# Fitting an antibody to an Actinomycetes toxin

How can one binder satisfy both oily and charged chemistry in a small space? This site on the toxin component of an Actinomycetes toxin-antitoxin system sets strands bearing nonpolar side chains beside helices and loops rich in arginine and lysine. Burying nonpolar surface is generally favorable, while burying a charge without a partner is costly.

Target sequence, possibly a single domain: MWHNNRVEVFESALKHGIDPEDSLYVVQHSLRSFLMREDPRKVLYLGFSSSGQALEVVTAETELFGEALIHSMPMRKRYQKLMEGGRNE

Starting antibody Fv: VH: QVQLVQSGAEVKKPGASVKVSCKASGYTSYFVLINWVRQAPGQGLEWMGWILFVDGRTNYAQKVQGRVTMTADTSTSTAYMDLRSLRSDDTAVYYCARTDLGGDEDSGVRMDVWGQGTTVTVSS VL: DIVMTQTPLSLSVTPGQPASISCKSSQSLLSDEGDDDLYWYLQKPGQPPQLLIYEGSNRHSGVPDRFSGSGSGTDFTLKISRVEAEDVGIYYCMQDHGSYPTFGQGTKVEIK

Predicted starting complex, target first:
């Protein structure tokens, strides 16, 4: 197996009751993504689950598990403005 | 601990351009807005725009749309505001102010760290 | 644009007495999350603005408890329970609900 599509799910990504499959769907089909920081590398994904719920999802690159889901919740209003088109998209 | 340090005062003639810098220290996140707010002598605060530091997305106030360009250099933690076609009513103190958009659930704070201000004087 | 209207524009207060500043917005600042997108700043003489109150009623770190914010929707109030000499300056409300933030005109607070 030279591909691994599984993403580790941390407890922090479960706190708001979002199904990990919905979180992963947003990571794979996000409308927007933003590098939040390095060391560790964290990426914010904004998009809709397959059922149409707007979500904000964060992944981190870990040494032991590779990419991990560390945060997922209904998209906060502060980020909804960032879903619109911009110069970098 | 986060500080914003701005470039020094500028004196310009009408029609010129000015570029003000805003350098951040103590940052551990790229996911911040750098707002630019100006204040004419004896006047109130006027928001000019923001730049999303991580990817350079901008939002400009209508009054300055077409005359302003905001940029960011993540490698130096510095944001810039370039105002062109200066007029005497652009004379003001220009502030940069940070909003941290990080993933903290309790992050309701806006423009909580301000630079010291940069005086720009436009006179003939 | 969301218009922010402050009253009064100037206030002269005897030391130790309360002060109250009103801010009204042209449309509701209440978010779908139940928070008001209303902020209060103090600009002391010769200084940049500093954040006092966020989301209508929460004191920012290091702000004395004599400062309080109240109100919701379109009508907001900043109160100083006992004005001190260091509270002199210009107070601004700001909204971050619309497409971009806007400030009130400012309220100058002086000691008489």
């Amino acid at each position: 197996m030279w591909h691994n599509n599984r993403v580790e799910v941390f407890e922090s990504a479960l706190k708001h009751g979002i199904d990990p499959e919905d979180s992963l769907y947003v990571v794979q089909h996000s409308l927007r993504s933003f590098l939040m920081r390095e060391d560790p590398r964290k990426v914010l994904y904004l998009g809709f689950s397959s059922s149409g719920q707007a979500l904000e999802v964060v992944t981190a690159e870990t040494e032991l598990f590779g990419e991990a889901l560390i945060h997922s919740m209904p998209m906060r209003k502060r980020y909804q403005k960032l879903m619109e088109g911009g110069r970098n998209e | 601990q986060v500080q914003l340090v701005q470039s020094g005062a500028e004196v310009k003639k009408p029609g010129a351009s000015v570029k003000v810098s805003c350098k951040a220290s103590g940052y551990t996140s790229y996911f911040v807005l750098i707002n630019w707010v100006r204040q004419a002598p004896g006047q109130g605060l006027e928001w000019m725009g923001w730049i999303l530091f991580v990817d350079g997305r901008t939002n400009y106030a209508q009054k300055v749309q077409g005359r302003v360009t905001m940029t960011a250099d993540t490698s130096t933690s510095t944001a810039y505001m370039d105002l062109r076609s200066l007029r005497s009513d652009d004379t003001a103190v220009y502030y940069c102010a940070r909003t941290d958009l990080g993933g903290d659930e309790d992050s309701g704070v806006r423009m909580d760290v301000w630079g010291q201000g940069t005086t720009v004087t436009v006179s003939s | 644009d969301i218009v922010m209207t402050q009253t009064p524009l100037s206030l002269s207060v005897t030391p130790g007495q309360p002060a109250s500043i009103s801010c009204k917005s042209s449309q509701s600042l209440l978010s779908d999350e139940g928070d008001d997108d209303l902020y209060w700043y103090l600009q002391k003489p010769g200084q940049p603005p500093q954040l006092l109150i966020y989301e209508g009623s929460n004191r920012h770190s290091g702000v004395p408890d004599r400062f309080s914010g109240s109100g919701s929707g379109t009508d907001f109030t900043l109160k100083i329970s006992r004005v001190e000499a260091e509270d002199v300056g210009i107070y601004y409300c700001m909204q971050d609900h619309g497409s971009y933030p806007t400030f009130g005109q400012g309220t100058k607070v002086e000691i008489k």

Every structure and change in binding here is computed, not measured. Antibody residues carry H: for the heavy chain or L: for the light chain, and target residues have no prefix. Numbering is sequential along each chain, without a standard antibody scheme. Each round edits the working design, meaning the best so far.

## Round 1

Q: Is predicted binding worse or better with H:p.Leu52Tyr/L:p.Glu33Met?

A: Worse. In the starting design, H:Leu52 in CDR-H2 rests against Phe34, while L:Glu33 in CDR-L1 touches Arg76 and hydrogen-bonds to the Lys77 backbone. Methionine gives up a negative charge beside basic residues, and tyrosine adds bulk. The variant cannot be placed reliably, and either edit could be responsible. Both are dropped.

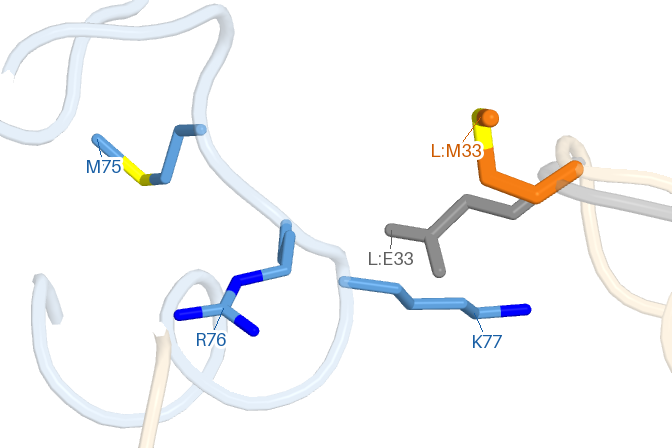
L:p.Glu33Met is overlaid on the earlier design's pose near Met75, Arg76 and Lys77, with the old side chain gray, the new one orange and target residues blue. Only one of the repeated predictions is pictured each time, with dashes for its possible hydrogen bonds; the text counts only contacts that most of the models share.

## Round 2

Q: Is binding predicted to be lost with H:p.Gly108Gln?

A: No, it is roughly preserved. H:Gly108 in CDR-H3 has no lasting contact, whereas glutamine lies against Arg78 and hydrogen-bonds to it. H:Arg57 also gains a bond to the Leu82 backbone. These additions bring no clear benefit, so glycine stays.

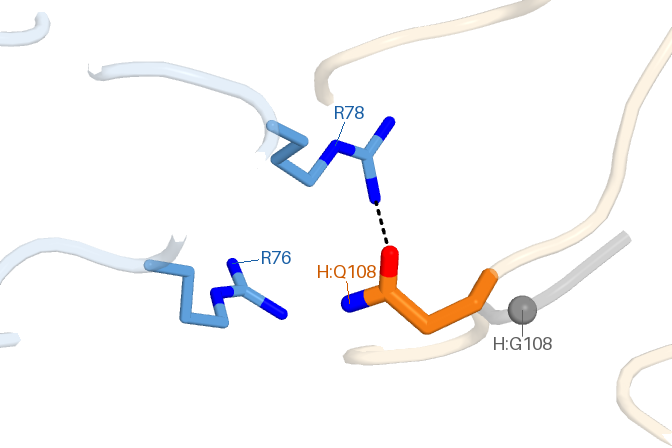
H:p.Gly108Gln is shown with target Arg76 and Arg78.

## Round 3

Q: What consequence does H:p.Gly102Lys have for modelled binding?

A: It becomes weaker. H:Gly102 in CDR-H3 only grazes Met36 and Arg78, and the lysine variant has no dependable pose. A positive charge may sit poorly between a nonpolar side chain and an arginine. The edit is discarded.

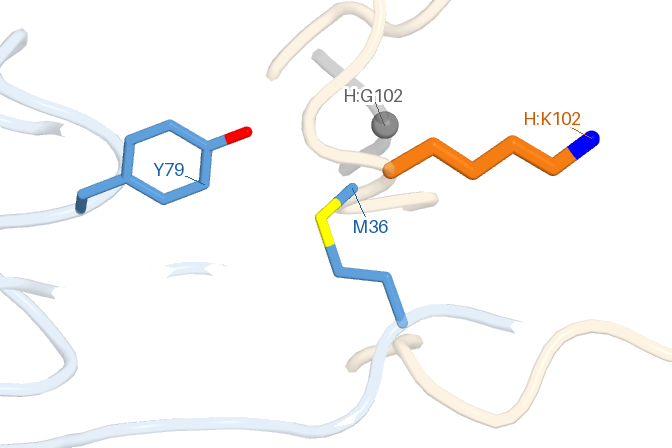
H:p.Gly102Lys is shown with target Met36 and Tyr79.

## Round 4

Q: What is the net effect of H:p.Leu52Ile/H:p.Leu101Ile on predicted binding?

A: A net loss. H:Leu52 meets Phe34, while H:Leu101 in CDR-H3 leans on Leu82 and bonds through its backbone to Tyr79. Isoleucine is similarly oily but branches nearer the backbone, which might spoil either fit. The variant's placement is uncertain, and both leucines remain.

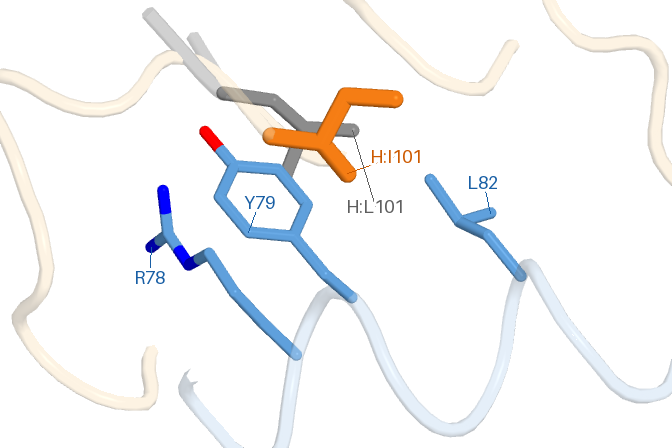
H:p.Leu101Ile is shown with target Arg78, Tyr79 and Leu82.

## Round 5

Q: Is computed binding worse or better with H:p.Asp104Leu?

A: Better. H:Asp104 in CDR-H3 finds no steady partner. Leucine nestles against Met36, Val58 and His71, and its backbone hydrogen-bonds to Arg76. This largely nonpolar patch probably welcomes a hydrocarbon side chain over a carboxylate that must shed water. The edit joins the working design.

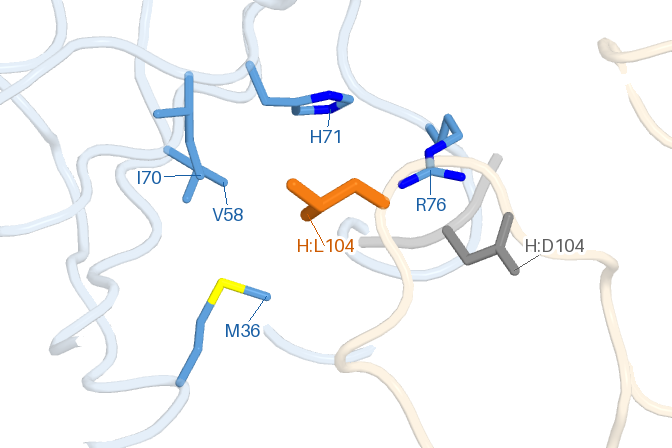
H:p.Asp104Leu is shown with target Met36, Val58, Ile70, His71 and Arg76.

## Round 6

Q: Is binding predicted to be lost with H:p.Phe31Ile/H:p.Leu52Phe?

A: No, it is gained. In CDR-H1, H:Ile31 keeps phenylalanine's contacts with Phe34 and Met36, but loses Leu44, Tyr79, Leu82 and a backbone bond to Met36. Meanwhile H:Phe52 presses against Phe34 and Leu82, which leucine by now only brushes. Elsewhere, the H:Leu101 backbone gains a bond to Arg78, and H:Tyr30 leaves Glu38.

The new ring may compensate for the lost one, although the edits are not tested separately. Both carry forward.

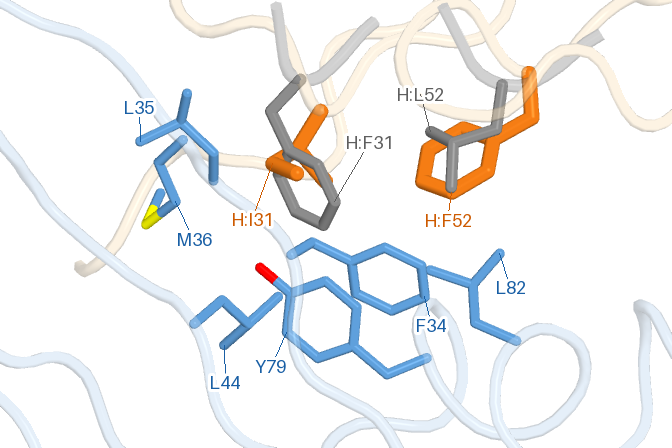
H:p.Phe31Ile/H:p.Leu52Phe is shown with target Phe34, Leu35, Met36, Leu44, Tyr79 and Leu82.

## Round 7

Q: What consequence does H:p.Ile31Tyr have for predicted binding?

A: It becomes much weaker. H:Ile31 sits against Phe34 and Met36, while the tyrosine variant has no trustworthy pose. Phenylalanine fits here in the starting design, so the trouble may be tyrosine's hydroxyl entering nonpolar surroundings. Isoleucine is retained.

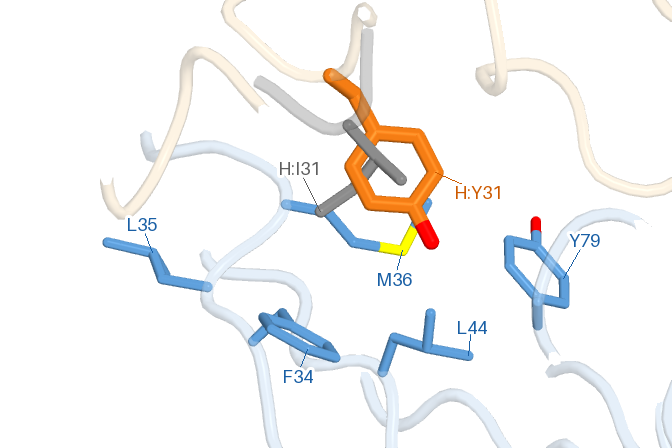
H:p.Ile31Tyr is shown with target Phe34, Leu35, Met36, Leu44 and Tyr79.

## Round 8

Q: What is the net effect of H:p.Asp106Leu on modelled binding?

A: A large net loss. H:Asp106 in CDR-H3 forms a salt bridge with Arg78, where leucine offers only a backbone hydrogen bond. Backbone bonds from H:Leu101 to Arg78 and H:Gly103 to Arg76 also vanish, as does the contact of L:Glu33 with Lys77. The charge pair seems to steady the surrounding loop, and aspartate stays.

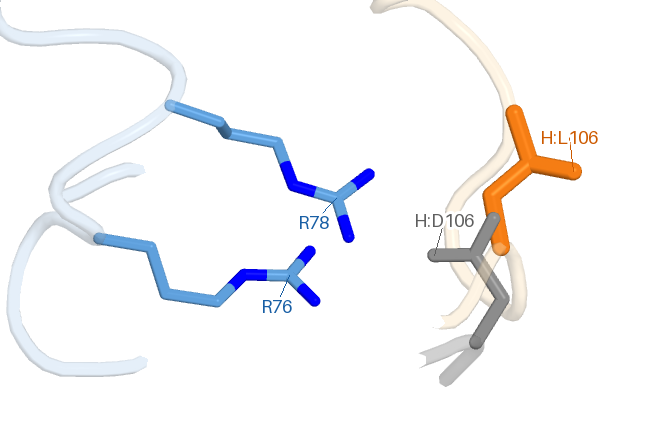
H:p.Asp106Leu is shown with target Arg76 and Arg78.

## Round 9

Q: Is predicted binding worse or better with H:p.Gly103Tyr?

A: Worse. Tyrosine preserves the backbone bonds from this CDR-H3 position to Arg76 and Arg78, but the salt bridge between H:Asp106 and Arg78 disappears. A ring may disturb a loop shape that glycine allows. The edit is rejected.

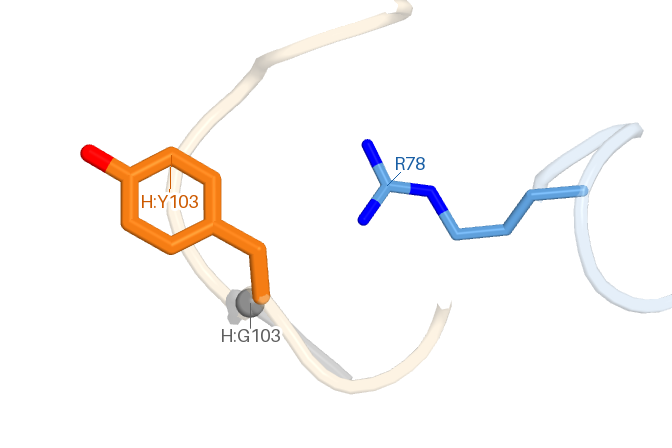
H:p.Gly103Tyr is shown with target Arg78.

## Round 10

Q: Is binding predicted to be lost with H:p.Gly103Phe?

A: Yes, it declines. The same backbone bonds survive, and this time no salt bridge is lost, so the contacts do not explain the result. With both rings faring poorly, bulk or reduced backbone freedom is a plausible common cause. Glycine remains.

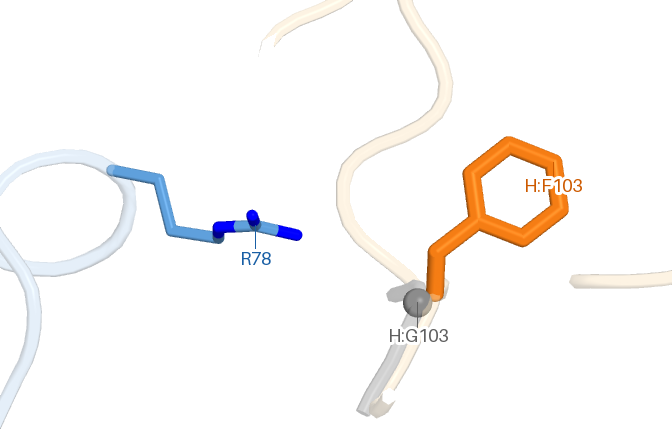
H:p.Gly103Phe is shown with target Arg78.

## Round 11

Q: What consequence does H:p.Val54Asn have for computed binding?

A: It becomes stronger. In CDR-H2, asparagine keeps valine's contact with Phe34 and adds a hydrogen bond to the Leu35 backbone. H:Arg57 also reaches the Glu84 backbone. A small amide likely suits this spot because it can pair with the strand's main chain, which valine's side chain cannot. The edit is adopted.

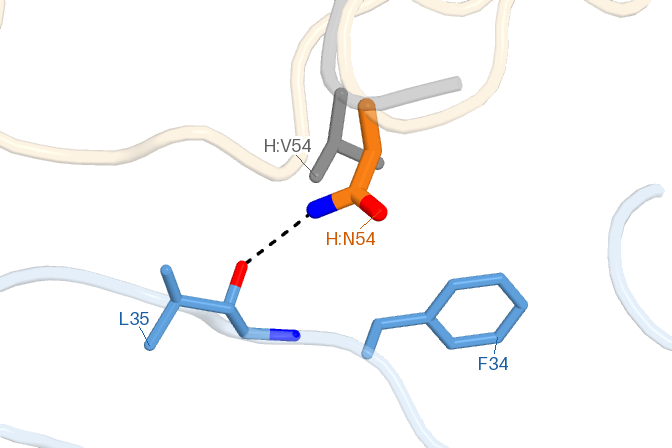
H:p.Val54Asn is shown with target Phe34 and Leu35.

## Round 12

Q: What is the net effect of H:p.Tyr30Glu/H:p.Leu104Met/H:p.Asp106Arg/H:p.Ser107Gly on predicted binding?

A: A large net loss. Beforehand, H:Tyr30 in CDR-H1 lies along Leu35, Met36 and Arg37, and H:Leu104 covers Val58 and His71. H:Asp106 pairs with Arg78, which also bonds to the H:Ser107 backbone. The variant yields no reliable pose. Charge reversal beside Arg78 is a suspect, given round 8, but no edit is isolated and none is kept.

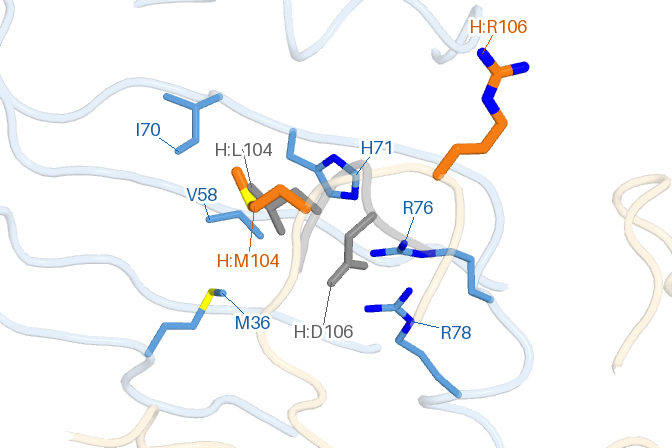
H:p.Leu104Met/H:p.Asp106Arg is shown with target Met36, Val58, Ile70, His71, Arg76 and Arg78.

## Round 13

Q: Is modelled binding worse or better with H:p.Leu104Asp?

A: Far worse. Restoring aspartate removes the contacts with Val58 and His71 and the backbone bond to Arg76. Neighboring H:Gly103 also loses its bonds to Arg76 and Arg78. This mirrors round 5 and suggests that leucine anchors the loop, so it stays.

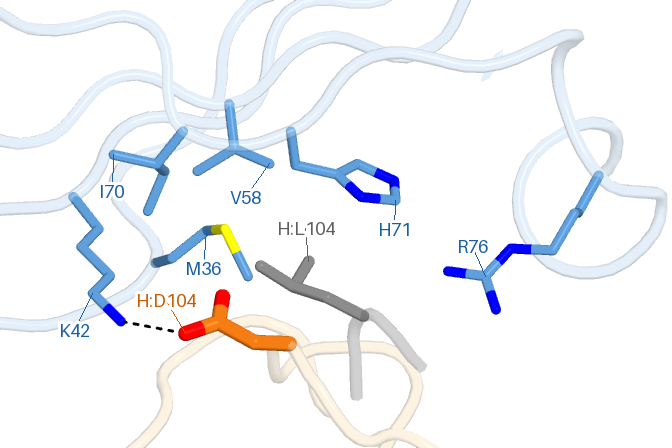
H:p.Leu104Asp is shown with target Met36, Lys42, Val58, Ile70, His71 and Arg76.

## Round 14

Q: Is binding predicted to be lost with H:p.Ile31Phe/H:p.Thr99Glu/H:p.Arg110Asp/L:p.Asp32Ser?

A: No, it is gained. H:Phe31 adds Leu35 and Leu44 to isoleucine's contacts with Phe34 and Met36. In CDR-H3, H:Glu99 forms a salt bridge with Lys81 where threonine has no partner, and H:Asp110 skims Lys81 where arginine skims Arg78. L:Ser32 in CDR-L1, like the aspartate before it, makes no lasting contact.

Elsewhere, H:Trp50 meets Gly85, H:Arg57 meets Phe34 and H:Thr58 bonds to the Gly86 backbone, while H:Tyr30 releases Leu35 and Met36. Fuller packing and better charge matching may both help, but credit belongs to the set. All four edits carry forward.

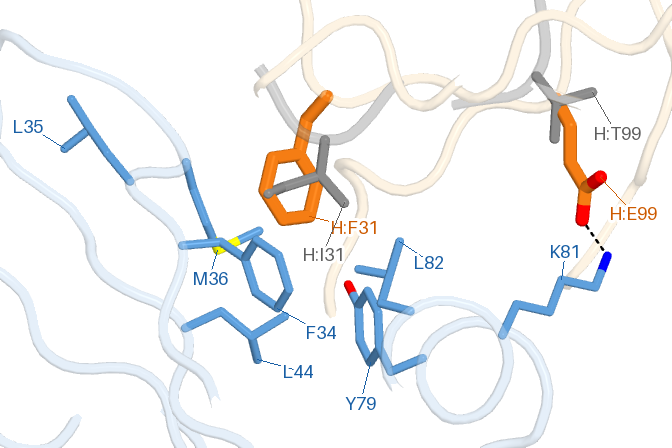
H:p.Ile31Phe/H:p.Thr99Glu is shown with target Phe34, Leu35, Met36, Leu44, Tyr79, Lys81 and Leu82.

## Round 15

Q: What consequence does L:p.Ser31Asn have for predicted binding?

A: Essentially none. Neither small polar residue engages the target steadily from this CDR-L1 position, which may explain the indifference. Serine stays.

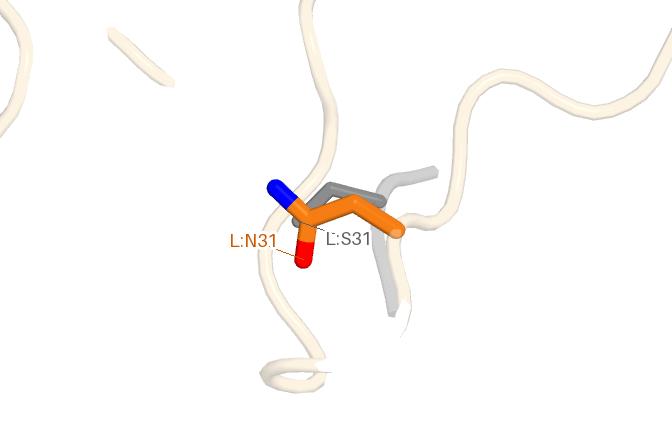
L:p.Ser31Asn is shown with no target residue near enough to draw.

## Round 16

Q: What is the net effect of H:p.Phe52Ser on computed binding?

A: A net loss. Serine gives up the ring's contacts with Phe34 and Leu82. Neighbors adjust, with H:Phe31 reaching Tyr79, H:Trp50 trading Gly85 for Leu82, and H:Asn54 touching Phe34 as H:Arg57 leaves it. H:Glu105 also loses its bond to His16. The rearrangement apparently cannot replace the ring, which is retained.

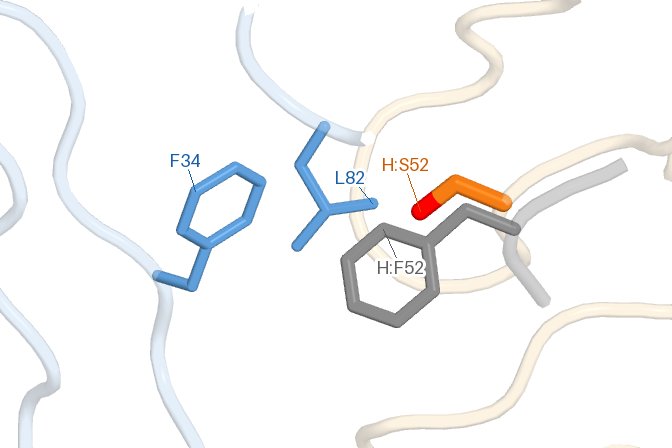
H:p.Phe52Ser is shown with target Phe34 and Leu82.

## Round 17

Q: Is predicted binding worse or better with H:p.Tyr30Thr/H:p.Phe53Pro/H:p.Gly102Gln?

A: Better. H:Thr30 in CDR-H1 and H:Pro53 in CDR-H2 make no steady contact, and neither do the residues they replace. H:Gln102 grazes Met36, as glycine does, and also Tyr79. These contacts do not explain the gain, though proline might stiffen its loop helpfully. All three edits enter the working design.

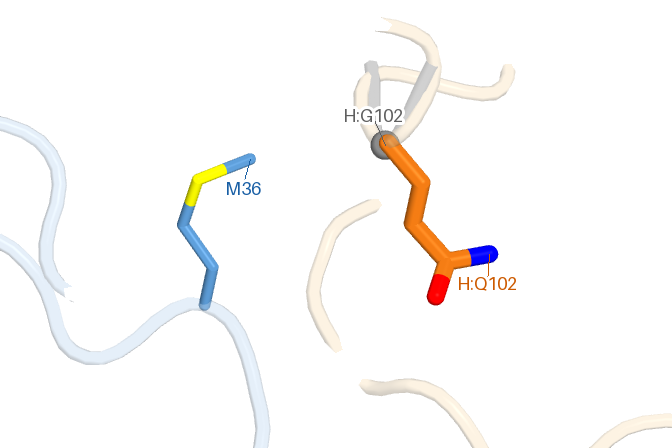
H:p.Gly102Gln is shown with target Met36.

## Round 18

Q: Is binding predicted to be lost with H:p.Arg57Ser/L:p.Tyr100Pro?

A: No, it is about the same. H:Arg57 in CDR-H2 touches Arg32, Phe34, Leu82, Gly85 and Gly86 and bonds to the Gly85 backbone, but sits near the like charges of Arg32 and Arg87. Serine only rests against Gly85. Neither L:Tyr100 nor proline engages the target from CDR-L3.

H:Asp55 gains a salt bridge with Arg32 and H:Leu101 meets Arg78, while H:Glu105 loses its bonds to His16 and His71 and L:Gly98 its bond to Lys77. Relief from repulsion may offset the lost contacts. Neither edit is kept.

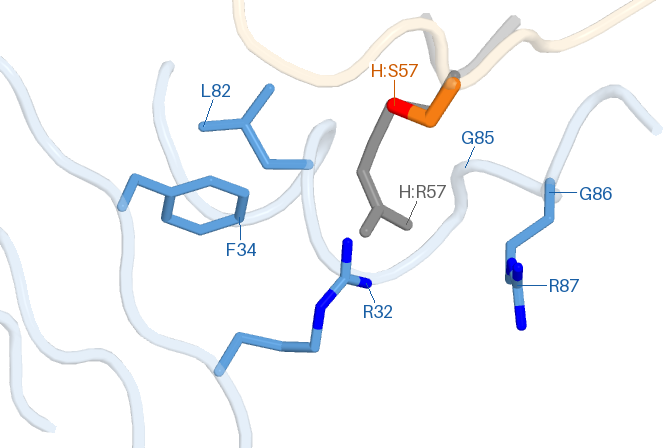
H:p.Arg57Ser is shown with target Arg32, Phe34, Leu82, Gly85, Gly86 and Arg87.

## The resulting design

The best design overall comes from round 17. It has a confidently modelled interface and is predicted to bind far better than the start. It carries H:p.Tyr30Thr/H:p.Leu52Phe/H:p.Phe53Pro/H:p.Val54Asn/H:p.Thr99Glu/H:p.Gly102Gln/H:p.Asp104Leu/H:p.Arg110Asp/L:p.Asp32Ser, with H:Phe31 restored.

Final antibody Fv: VH: QVQLVQSGAEVKKPGASVKVSCKASGYTSTFVLINWVRQAPGQGLEWMGWIFPNDGRTNYAQKVQGRVTMTADTSTSTAYMDLRSLRSDDTAVYYCAREDLQGLEDSGVDMDVWGQGTTVTVSS VL: DIVMTQTPLSLSVTPGQPASISCKSSQSLLSSEGDDDLYWYLQKPGQPPQLLIYEGSNRHSGVPDRFSGSGSGTDFTLKISRVEAEDVGIYYCMQDHGSYPTFGQGTKVEIK

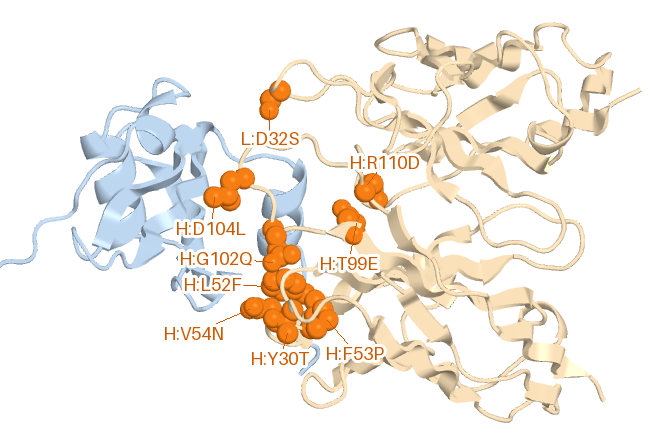
The final complex shows the target in pale blue, the binder in pale orange and the side chains that differ from the start as orange spheres.

## What this target wants

On the nonpolar surface, the predictions favor leucine at H:104 against Met36, Val58 and His71, and phenylalanine at H:52 against Phe34 and Leu82. The best design also places H:Phe31 against Phe34, Leu35, Met36 and Leu44, and H:Leu101 against Leu82. Beside these, a small amide at H:54 is favored for bonding to the Leu35 backbone.

Around the basic residues, the predictions favor well-placed acids, most clearly H:Asp106 opposite Arg78, with glycine at H:103 bonding through its backbone. The final model also pairs H:Glu99 and L:Asp96 with Lys81, H:Glu105 with Lys15, and H:Asp55 with Arg87, though none of these pairs is tested alone.

The predictions argue against tyrosine at H:31, serine at H:52, lysine at H:102, aromatic rings at H:103, aspartate at H:104 and loss of the acid at H:106. Within CDR-H3, exchanging aspartate for leucine helps at H:104 and hurts at H:106, so they favor matching each side chain to the particular patch it faces.